Mutational analysis of a nanobody designed against an S4 domain protein

The target was an RNA-binding S4 domain-containing protein from Candidatus Cloacimonadota.

Target sequence: MRLDLFLKKIRIVKTRAKSKTLCKRELVSLNDVKAKPGKNIKLGDIIRIDFGKRILVIEVTEIPPGNVLKPEASSYYNVIKDESVNII

Starting nanobody, numbered sequentially along the chain: QVQLQESGGGLVQPGGSLRLSCAASGTSVKYNAMGWYRQAPGKERELVASIGISGTIKYAESVEGRFTISRDNVKNTLYLQMNSLKPEDTAMYYCRDWTTESWGQGTQVTVSS

Co-folded model of the target and the binder:
């Protein structure tokens, strides 16, 4: 599964277009390497997303076979770090 | 302050073994997502082995079956046992803690006849 689609399916980002934009701006890393939106996700991968005011680091625990229901989205990853940054 | 200190690198012949250690302070290896990276000259840094916060272990395909990641929660130390070493394993090896976003300084592994 592509990285950009995965982030949308697990509801980390609202749209695939936003996912692609974050990747192209080098705000997404896969195993500490800046990741292209088309990179394939594997189990155990570490994804770091810089939302500017929020840093999210997750571990991939399951790759969705299809559409993901909103209440089940968090079952596909573990949160390693979720840090809010207050910019004055 | 979080610090990660690698040790156990050195010069070894092909087919040999080394055990790398990463002693942690200011954090706990038991509860953190941690791993080992390596970087050979002129190459990008690559993930070699990882242990997730749930204890899930993953290896790079190039080292699977030869390397073993482990941790000692009493000594607060992460290990990489490297067996059947090849010249291609020659690199600087780094300890990574994703939970604290910390890196070690690295330990050199050189595999040559």
């Amino acid at each position: 599964m592509r990285l950009d689609l995965f982030l949308k399916k697990i509801r980390i980002v609202k749209t695939r277009a936003k996912s692609k934009t974050l990747c192209k701006r080098e705000l997404v890393s896969l195993n500490d390497v800046k990741a292209k939106p088309g990179k394939n996700i594997k189990l155990g991968d570490i994804i770091r997303i810089d939302f500017g005011k929020r840093i999210l680091v997750i571990e991939v625990t399951e790759i969705p076979p299809g559409n993901v229901l909103k209440p089940e989205a968090s079952s596909y990853y573990n949160v390693i770090k979720d840090e809010s940054v207050n910019i004055i | 302050q979080v610090q990660l200190q690698e040790s156990g690198g050195g010069l070894v012949q092909p087919g040999g073994s080394l055990r790398l250690s990463c002693a942690a302070s200011g954090t706990s290896v038991k509860y953190n997502a941690m791993g080992w990276y390596r970087q050979a000259p002129g190459k990008e840094r690559e993930l070699v082995a990882s242990i997730g916060i749930s204890g899930t272990i993953k290896y790079a395909e190039s080292v699977e079956g030869r390397f073993t990641i482990s941790r000692d929660n009493v000594k607060n130390t992460l290990y990489l046992q490297m067996n059947s070493l090849k010249p291609e394993d020659t690199a600087m090896y780094y300890c990574r803690d994703w939970t604290t976003e910390s890196w070690g300084q690295g330990t050199q592994v050189t595999v040559s006849s």

All structures and outcomes described here are computed predictions, and none was measured experimentally.

The first variant, S54K/T56L, altered CDR2, where S54 grazed target E59 and N78, and T56 grazed E59. It seemed from the prediction to bind more strongly than the starting design. K54 rested against target N78, while L56 lightly touched G44, E59 and V60. The longer side chains may have covered more surface, although neither was tried alone. Both were carried forward.

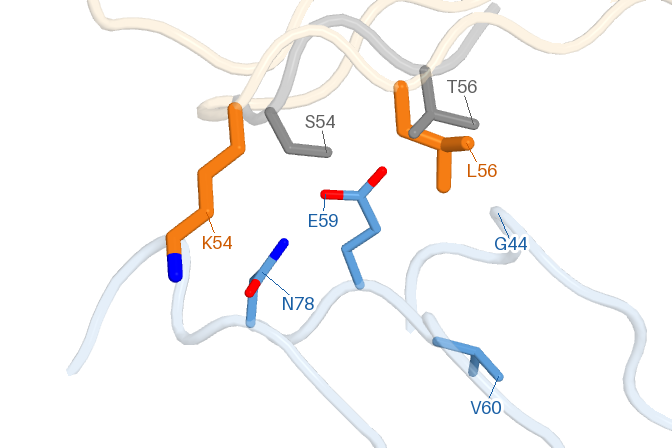
S54K/T56L beside target G44, E59, V60 and N78, with old side chains in gray, new ones in orange and target residues in blue. Dashes in these pictures mark polar contacts in a single prediction; a bond that most other predictions lack is treated as absent in the text.

W98Y replaced a CDR3 tryptophan that hydrogen-bonded to target D32 and lay against I46. In predicted binding, the best design so far held a large advantage. The variant could not be placed reliably, suggesting that the indole's bulk or hydrogen bond mattered in this sequence context.

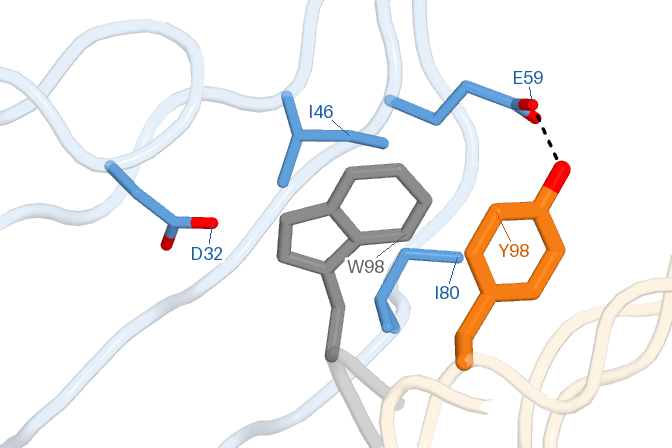
W98Y with target D32, I46, E59 and I80.

S28T/W98Y paired that mutation with one at CDR1 residue S28, which had no stable target contact. Predicted binding came out much weaker than for the best design so far. T28 also lacked stable contacts, and the nanobody shifted, with Y98 meeting target I46, E59 and I80 and hydrogen-bonding to E59 instead of D32. The new arrangement apparently did not compensate.

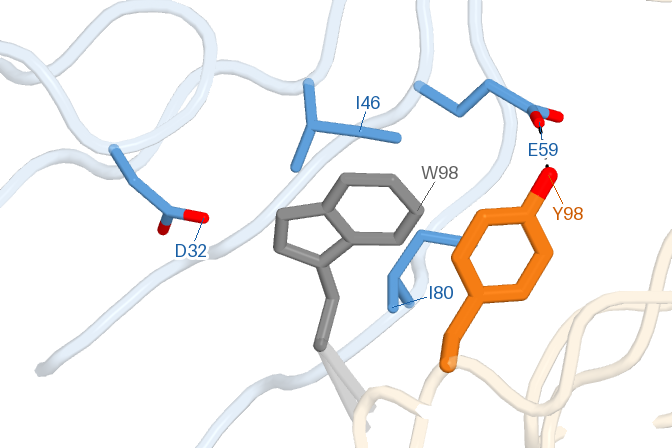
W98Y from S28T/W98Y, with target D32, I46, E59 and I80.

A33I/W98G/T99V/E101I changed W98 along with A33, which lay against target I80; T99, which brushed I80 and K81; and E101, which formed salt bridges with R48 and K81. Computationally, this binder compared very unfavorably with the best design so far. No dependable binding mode emerged, plausibly because both an aromatic ring and a complementary charge were gone.

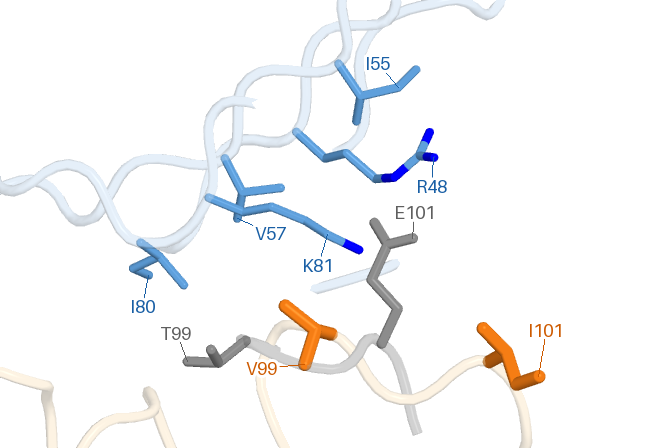
E101I and T99V near target R48, I55, V57, I80 and K81, with the variant laid onto the earlier design's pose.

I53N/L56H/T99V/E101Q combined mutations at T99 and E101 with two in CDR2, where I53 contacted target N78 and L56 skimmed G44, E59 and V60. The variant appeared in the model to bind far less strongly than the best design so far, and its position was uncertain. Neutral glutamine cannot form the salt bridges of E101, but the more polar CDR2 may also have contributed.

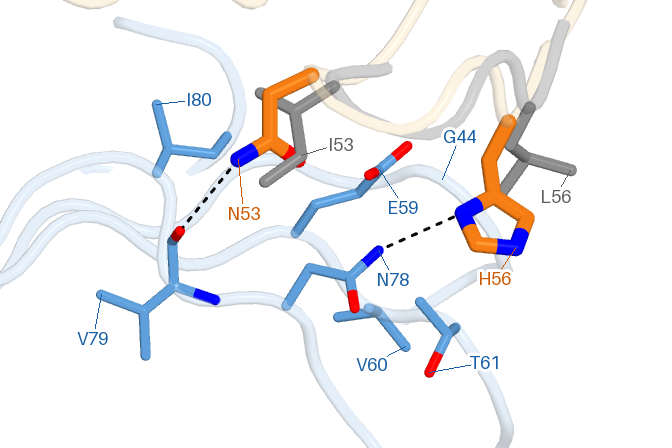
I53N and L56H with target G44, E59, V60, T61, N78, V79 and I80.

I53V shortened the side chain resting on target N78. The predicted comparison with the best design so far was a tie. V53 kept the contact, so the extra carbon of isoleucine seemed dispensable here. I53 was retained.

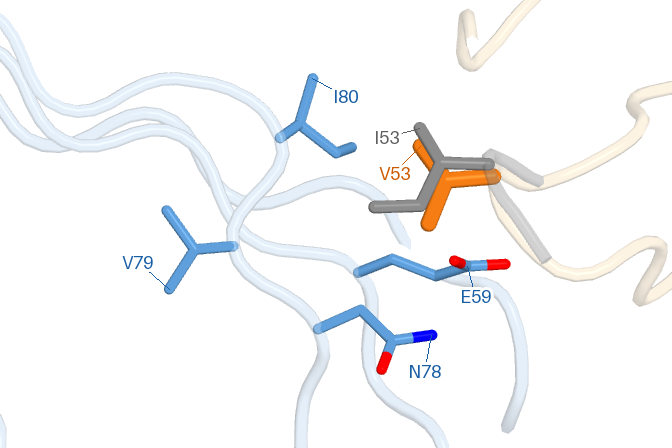
I53V with target E59, N78, V79 and I80.

V29I/W98Y changed CDR1 residue V29, which had no persistent target contact, together with the tryptophan beside target D32 and I46. Modelled binding came out far weaker than for the best design so far. No reliable complex was obtained, as with W98Y alone, so I29 evidently offered no rescue.

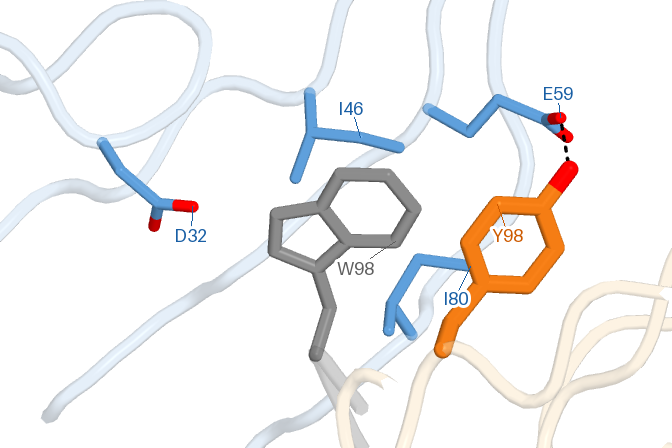
W98Y from V29I/W98Y, with target D32, I46, E59 and I80.

W98F put phenylalanine in place of the same tryptophan. Computationally, this binder bound much less favorably than the best design so far, with no well-defined orientation. Phenylalanine is smaller and cannot donate a side-chain hydrogen bond to target D32, and aromatic character alone appeared insufficient.

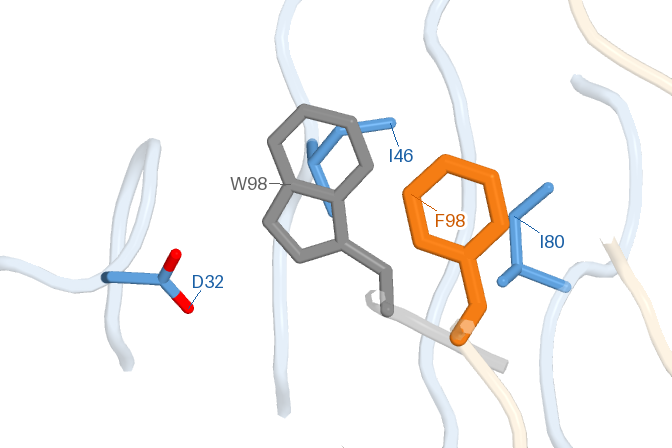
W98F with target D32, I46 and I80.

G52L/L56P/R96K/E101G altered G52 and L56, both in slight contact with target E59, as well as R96 and E101, which formed salt bridges with target D32 and with R48 and K81, respectively. The variant seemed, by prediction, to bind far less strongly than the best design so far and could not be positioned with confidence. Lysine preserved the charge at 96, but glycine removed it at 101, and the other mutations may have distorted CDR2.

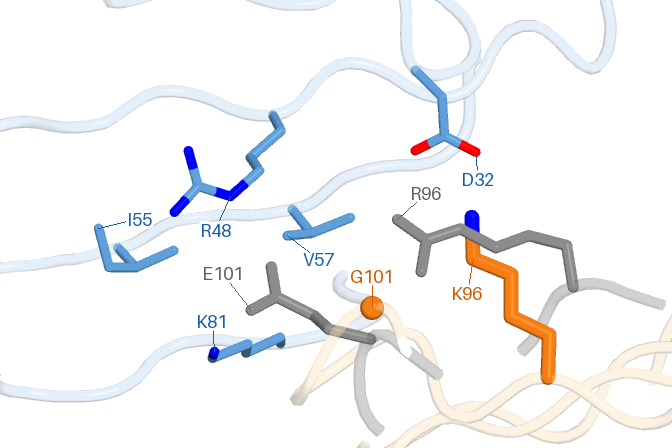
E101G and R96K with target D32, R48, I55, V57 and K81.

R96Q/T99Y replaced the arginine paired with target D32 and the threonine at the edge of I80 and K81. The predicted advantage lay heavily with the best design so far. The variant had no trustworthy placement, perhaps through loss of the salt bridge, although crowding by tyrosine could not be excluded.

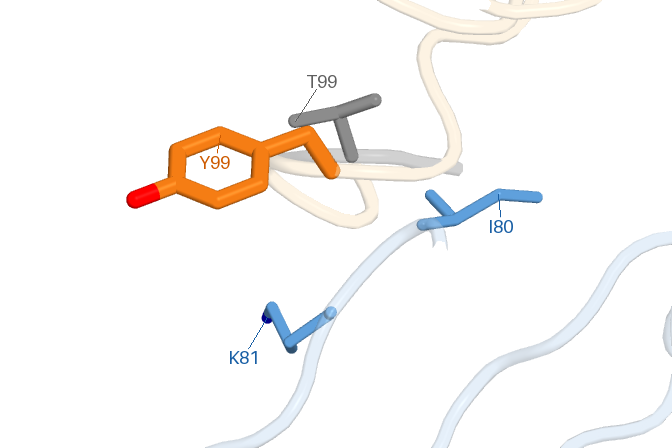
T99Y with target I80 and K81.

S28T/Y31N/N32K/T99Q changed three CDR1 residues without stable target contacts, plus T99, which brushed target I80 and K81. Predicted binding came out stronger than for the best design so far. The new CDR1 residues still made no lasting contact, and Q99 remained peripheral. Elsewhere, binder I53 gained a backbone hydrogen bond to target E59 and W98 reached I80, while I53 and K54 lost their packing against N78. The benefit was probably indirect, through loop positioning, and could not be assigned to one mutation. All four were carried forward.

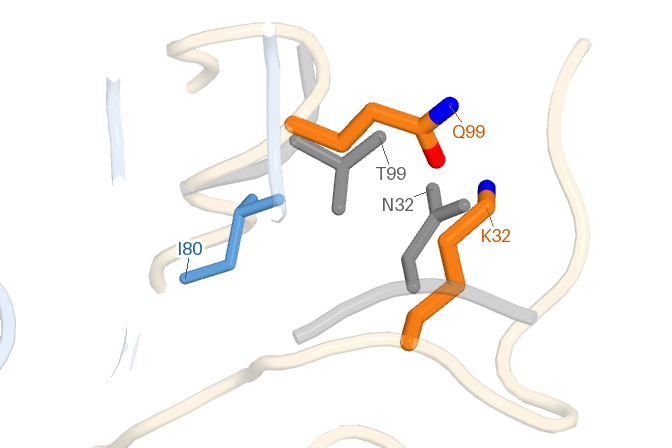
The binder's T99Q and N32K with target I80.

S50R/G52T enlarged two small residues that grazed target G44 and E59, respectively. Computationally, this binder bound far less favorably than the best design so far. R50 hydrogen-bonded to the backbone of target L43 and G44, and T52 pressed against G44 and E59, but binder K58 lost its packing against G44. The added contacts did not explain the result; crowding was one possibility.

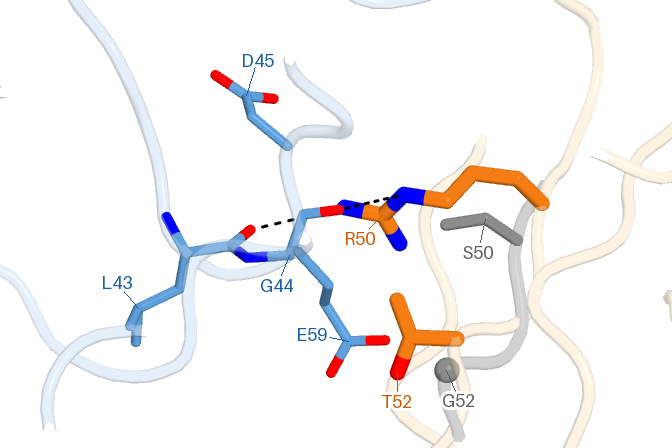
S50R and G52T with target L43, G44, D45 and E59.

A33F/K54T/W98F/E101S altered A33 and W98, both against target I80, together with K54, now marginal at N78, and E101, paired with R48 and K81. The variant appeared in the prediction to bind much less strongly than the best design so far, and no convincing complex resulted. Lost salt bridges, the smaller ring at 98 or excess bulk at 33 could each have been responsible.

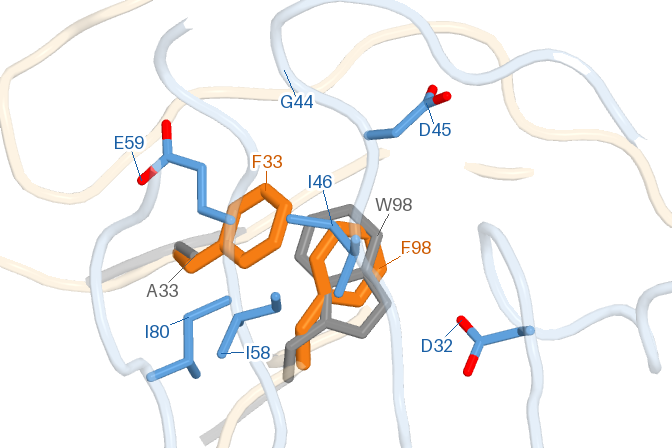
W98F and A33F near target D32, G44, D45, I46, I58, E59 and I80, with the variant laid onto the earlier design's pose.

W98R placed a positive charge where tryptophan hydrogen-bonded to target D32 and covered I46 and I80. In predicted binding, the best design so far had a wide advantage, and the variant's orientation was unresolved. Arginine could in principle pair with D32, but probably suited the two isoleucines poorly.

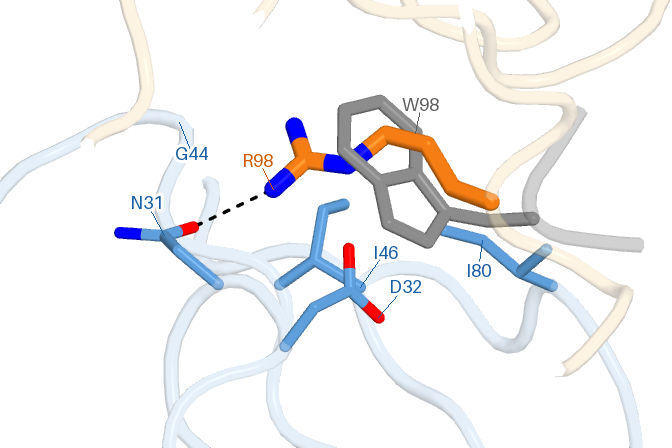
W98R with target N31, D32, G44, I46 and I80.

W98Y was then applied to the design containing T28, N31, K32 and Q99, again replacing the tryptophan at target D32, I46 and I80. Predicted binding came out stronger than for the best design so far. Y98 lay against both isoleucines without the D32 hydrogen bond, which was therefore not essential. The contacts did not account for the reversal, but the altered loops may have seated tyrosine better; T28 alone had not sufficed. Y98 was carried forward.

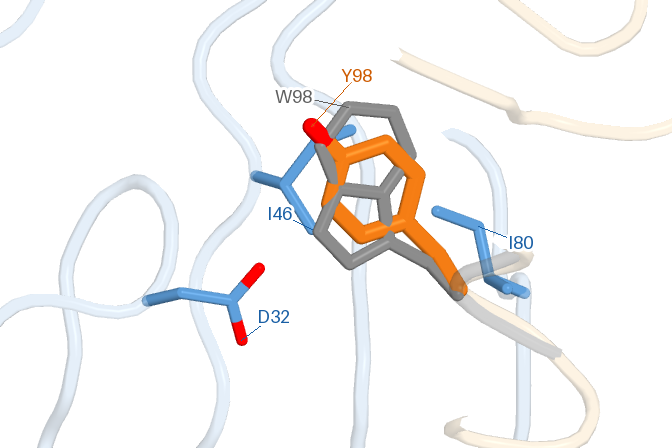
W98Y with target D32, I46 and I80.

K54P/E101D changed the lysine that skimmed target N78 and the glutamate bridging R48 and K81. Computationally, this binder compared very unfavorably with the best design so far and lacked a reliable binding mode. Aspartate kept the charge but may have been too short, or proline may have strained CDR2.

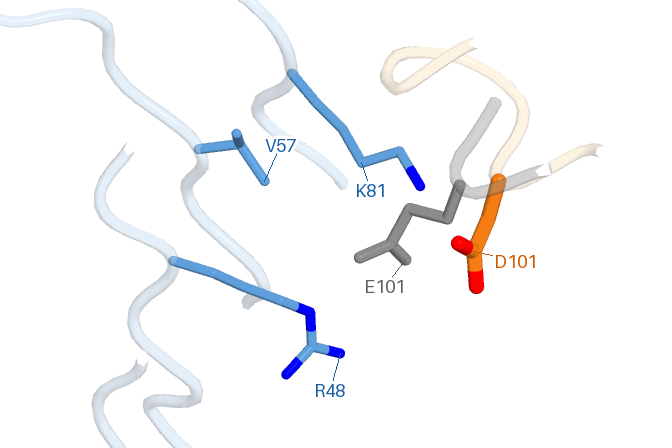
E101D with target R48, V57 and K81.

Y98H exchanged the ring lying on target I46 and I80. The variant seemed in the model to bind less strongly than the best design so far. H98 kept both contacts, but its smaller, more polar ring probably covered this hydrophobic patch less effectively.

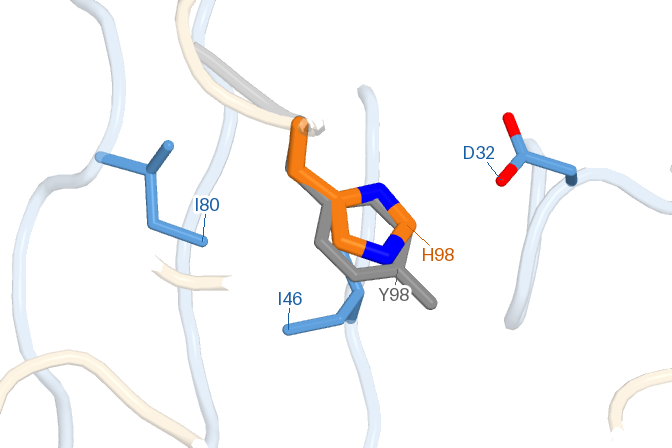
Y98H with target D32, I46 and I80.

S50T/I53N/L56E/R96N altered S50, which grazed target G44; I53, which met I80 and made the backbone hydrogen bond to E59; L56, now against L43 and G44; and R96, paired with D32. The predicted advantage went decisively to the best design so far, and the variant could not be placed reliably. Losing hydrophobic contacts and a salt bridge together was a likely cause.

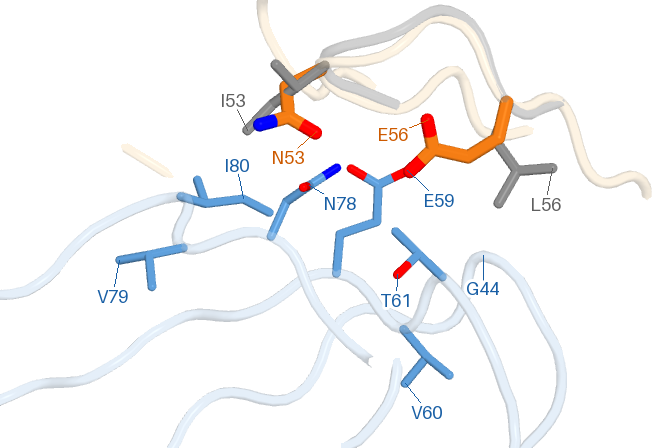
L56E and I53N near target G44, E59, V60, T61, N78, V79 and I80, with the variant laid onto the earlier design's pose.

The best design overall carried S28T/Y31N/N32K/S54K/T56L/W98Y/T99Q. It was predicted to bind far more strongly than the starting nanobody, with a confidently modelled interface.

Final sequence: QVQLQESGGGLVQPGGSLRLSCAASGTTVKNKAMGWYRQAPGKERELVASIGIKGLIKYAESVEGRFTISRDNVKNTLYLQMNSLKPEDTAMYYCRDYQTESWGQGTQVTVSS

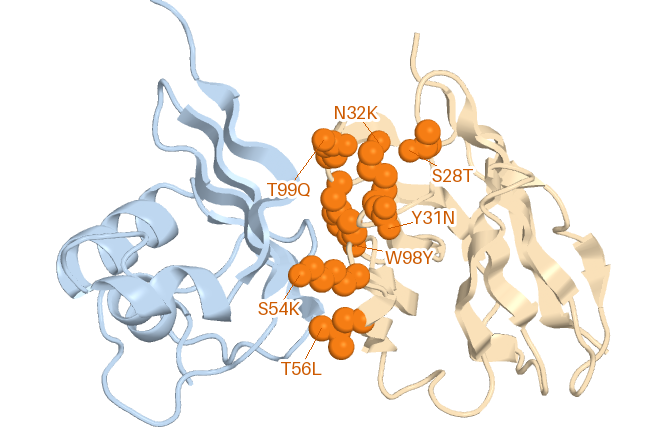
The final complex, with the target in pale blue, the binder in pale orange and side chains differing from the start as orange spheres.

For this target, the predictions favored a large aromatic residue at binder position 98, over target I46 and I80. Tyrosine was best, but only after the accompanying changes in CDR1 and at 99; phenylalanine, arginine and histidine all did worse where tried. Binder A33 and I53 also covered target I80, with the backbone of 53 bonding to E59. Binder L56 lay against target L43 and G44, and K58 formed a salt bridge with D45.

The predictions also favored keeping binder R96 opposite target D32, and E101 opposite R48 and K81. Every variant that changed either fared much worse, although none changed them in isolation. The framework, unchanged throughout at Y37, L47 and W103, met target N31 and D32, with Y37 hydrogen-bonding to both. On the same computed evidence, enlarging binder positions 50 and 52 together is best avoided, as are combinations that place polar residues at 53 and 56 or proline in CDR2.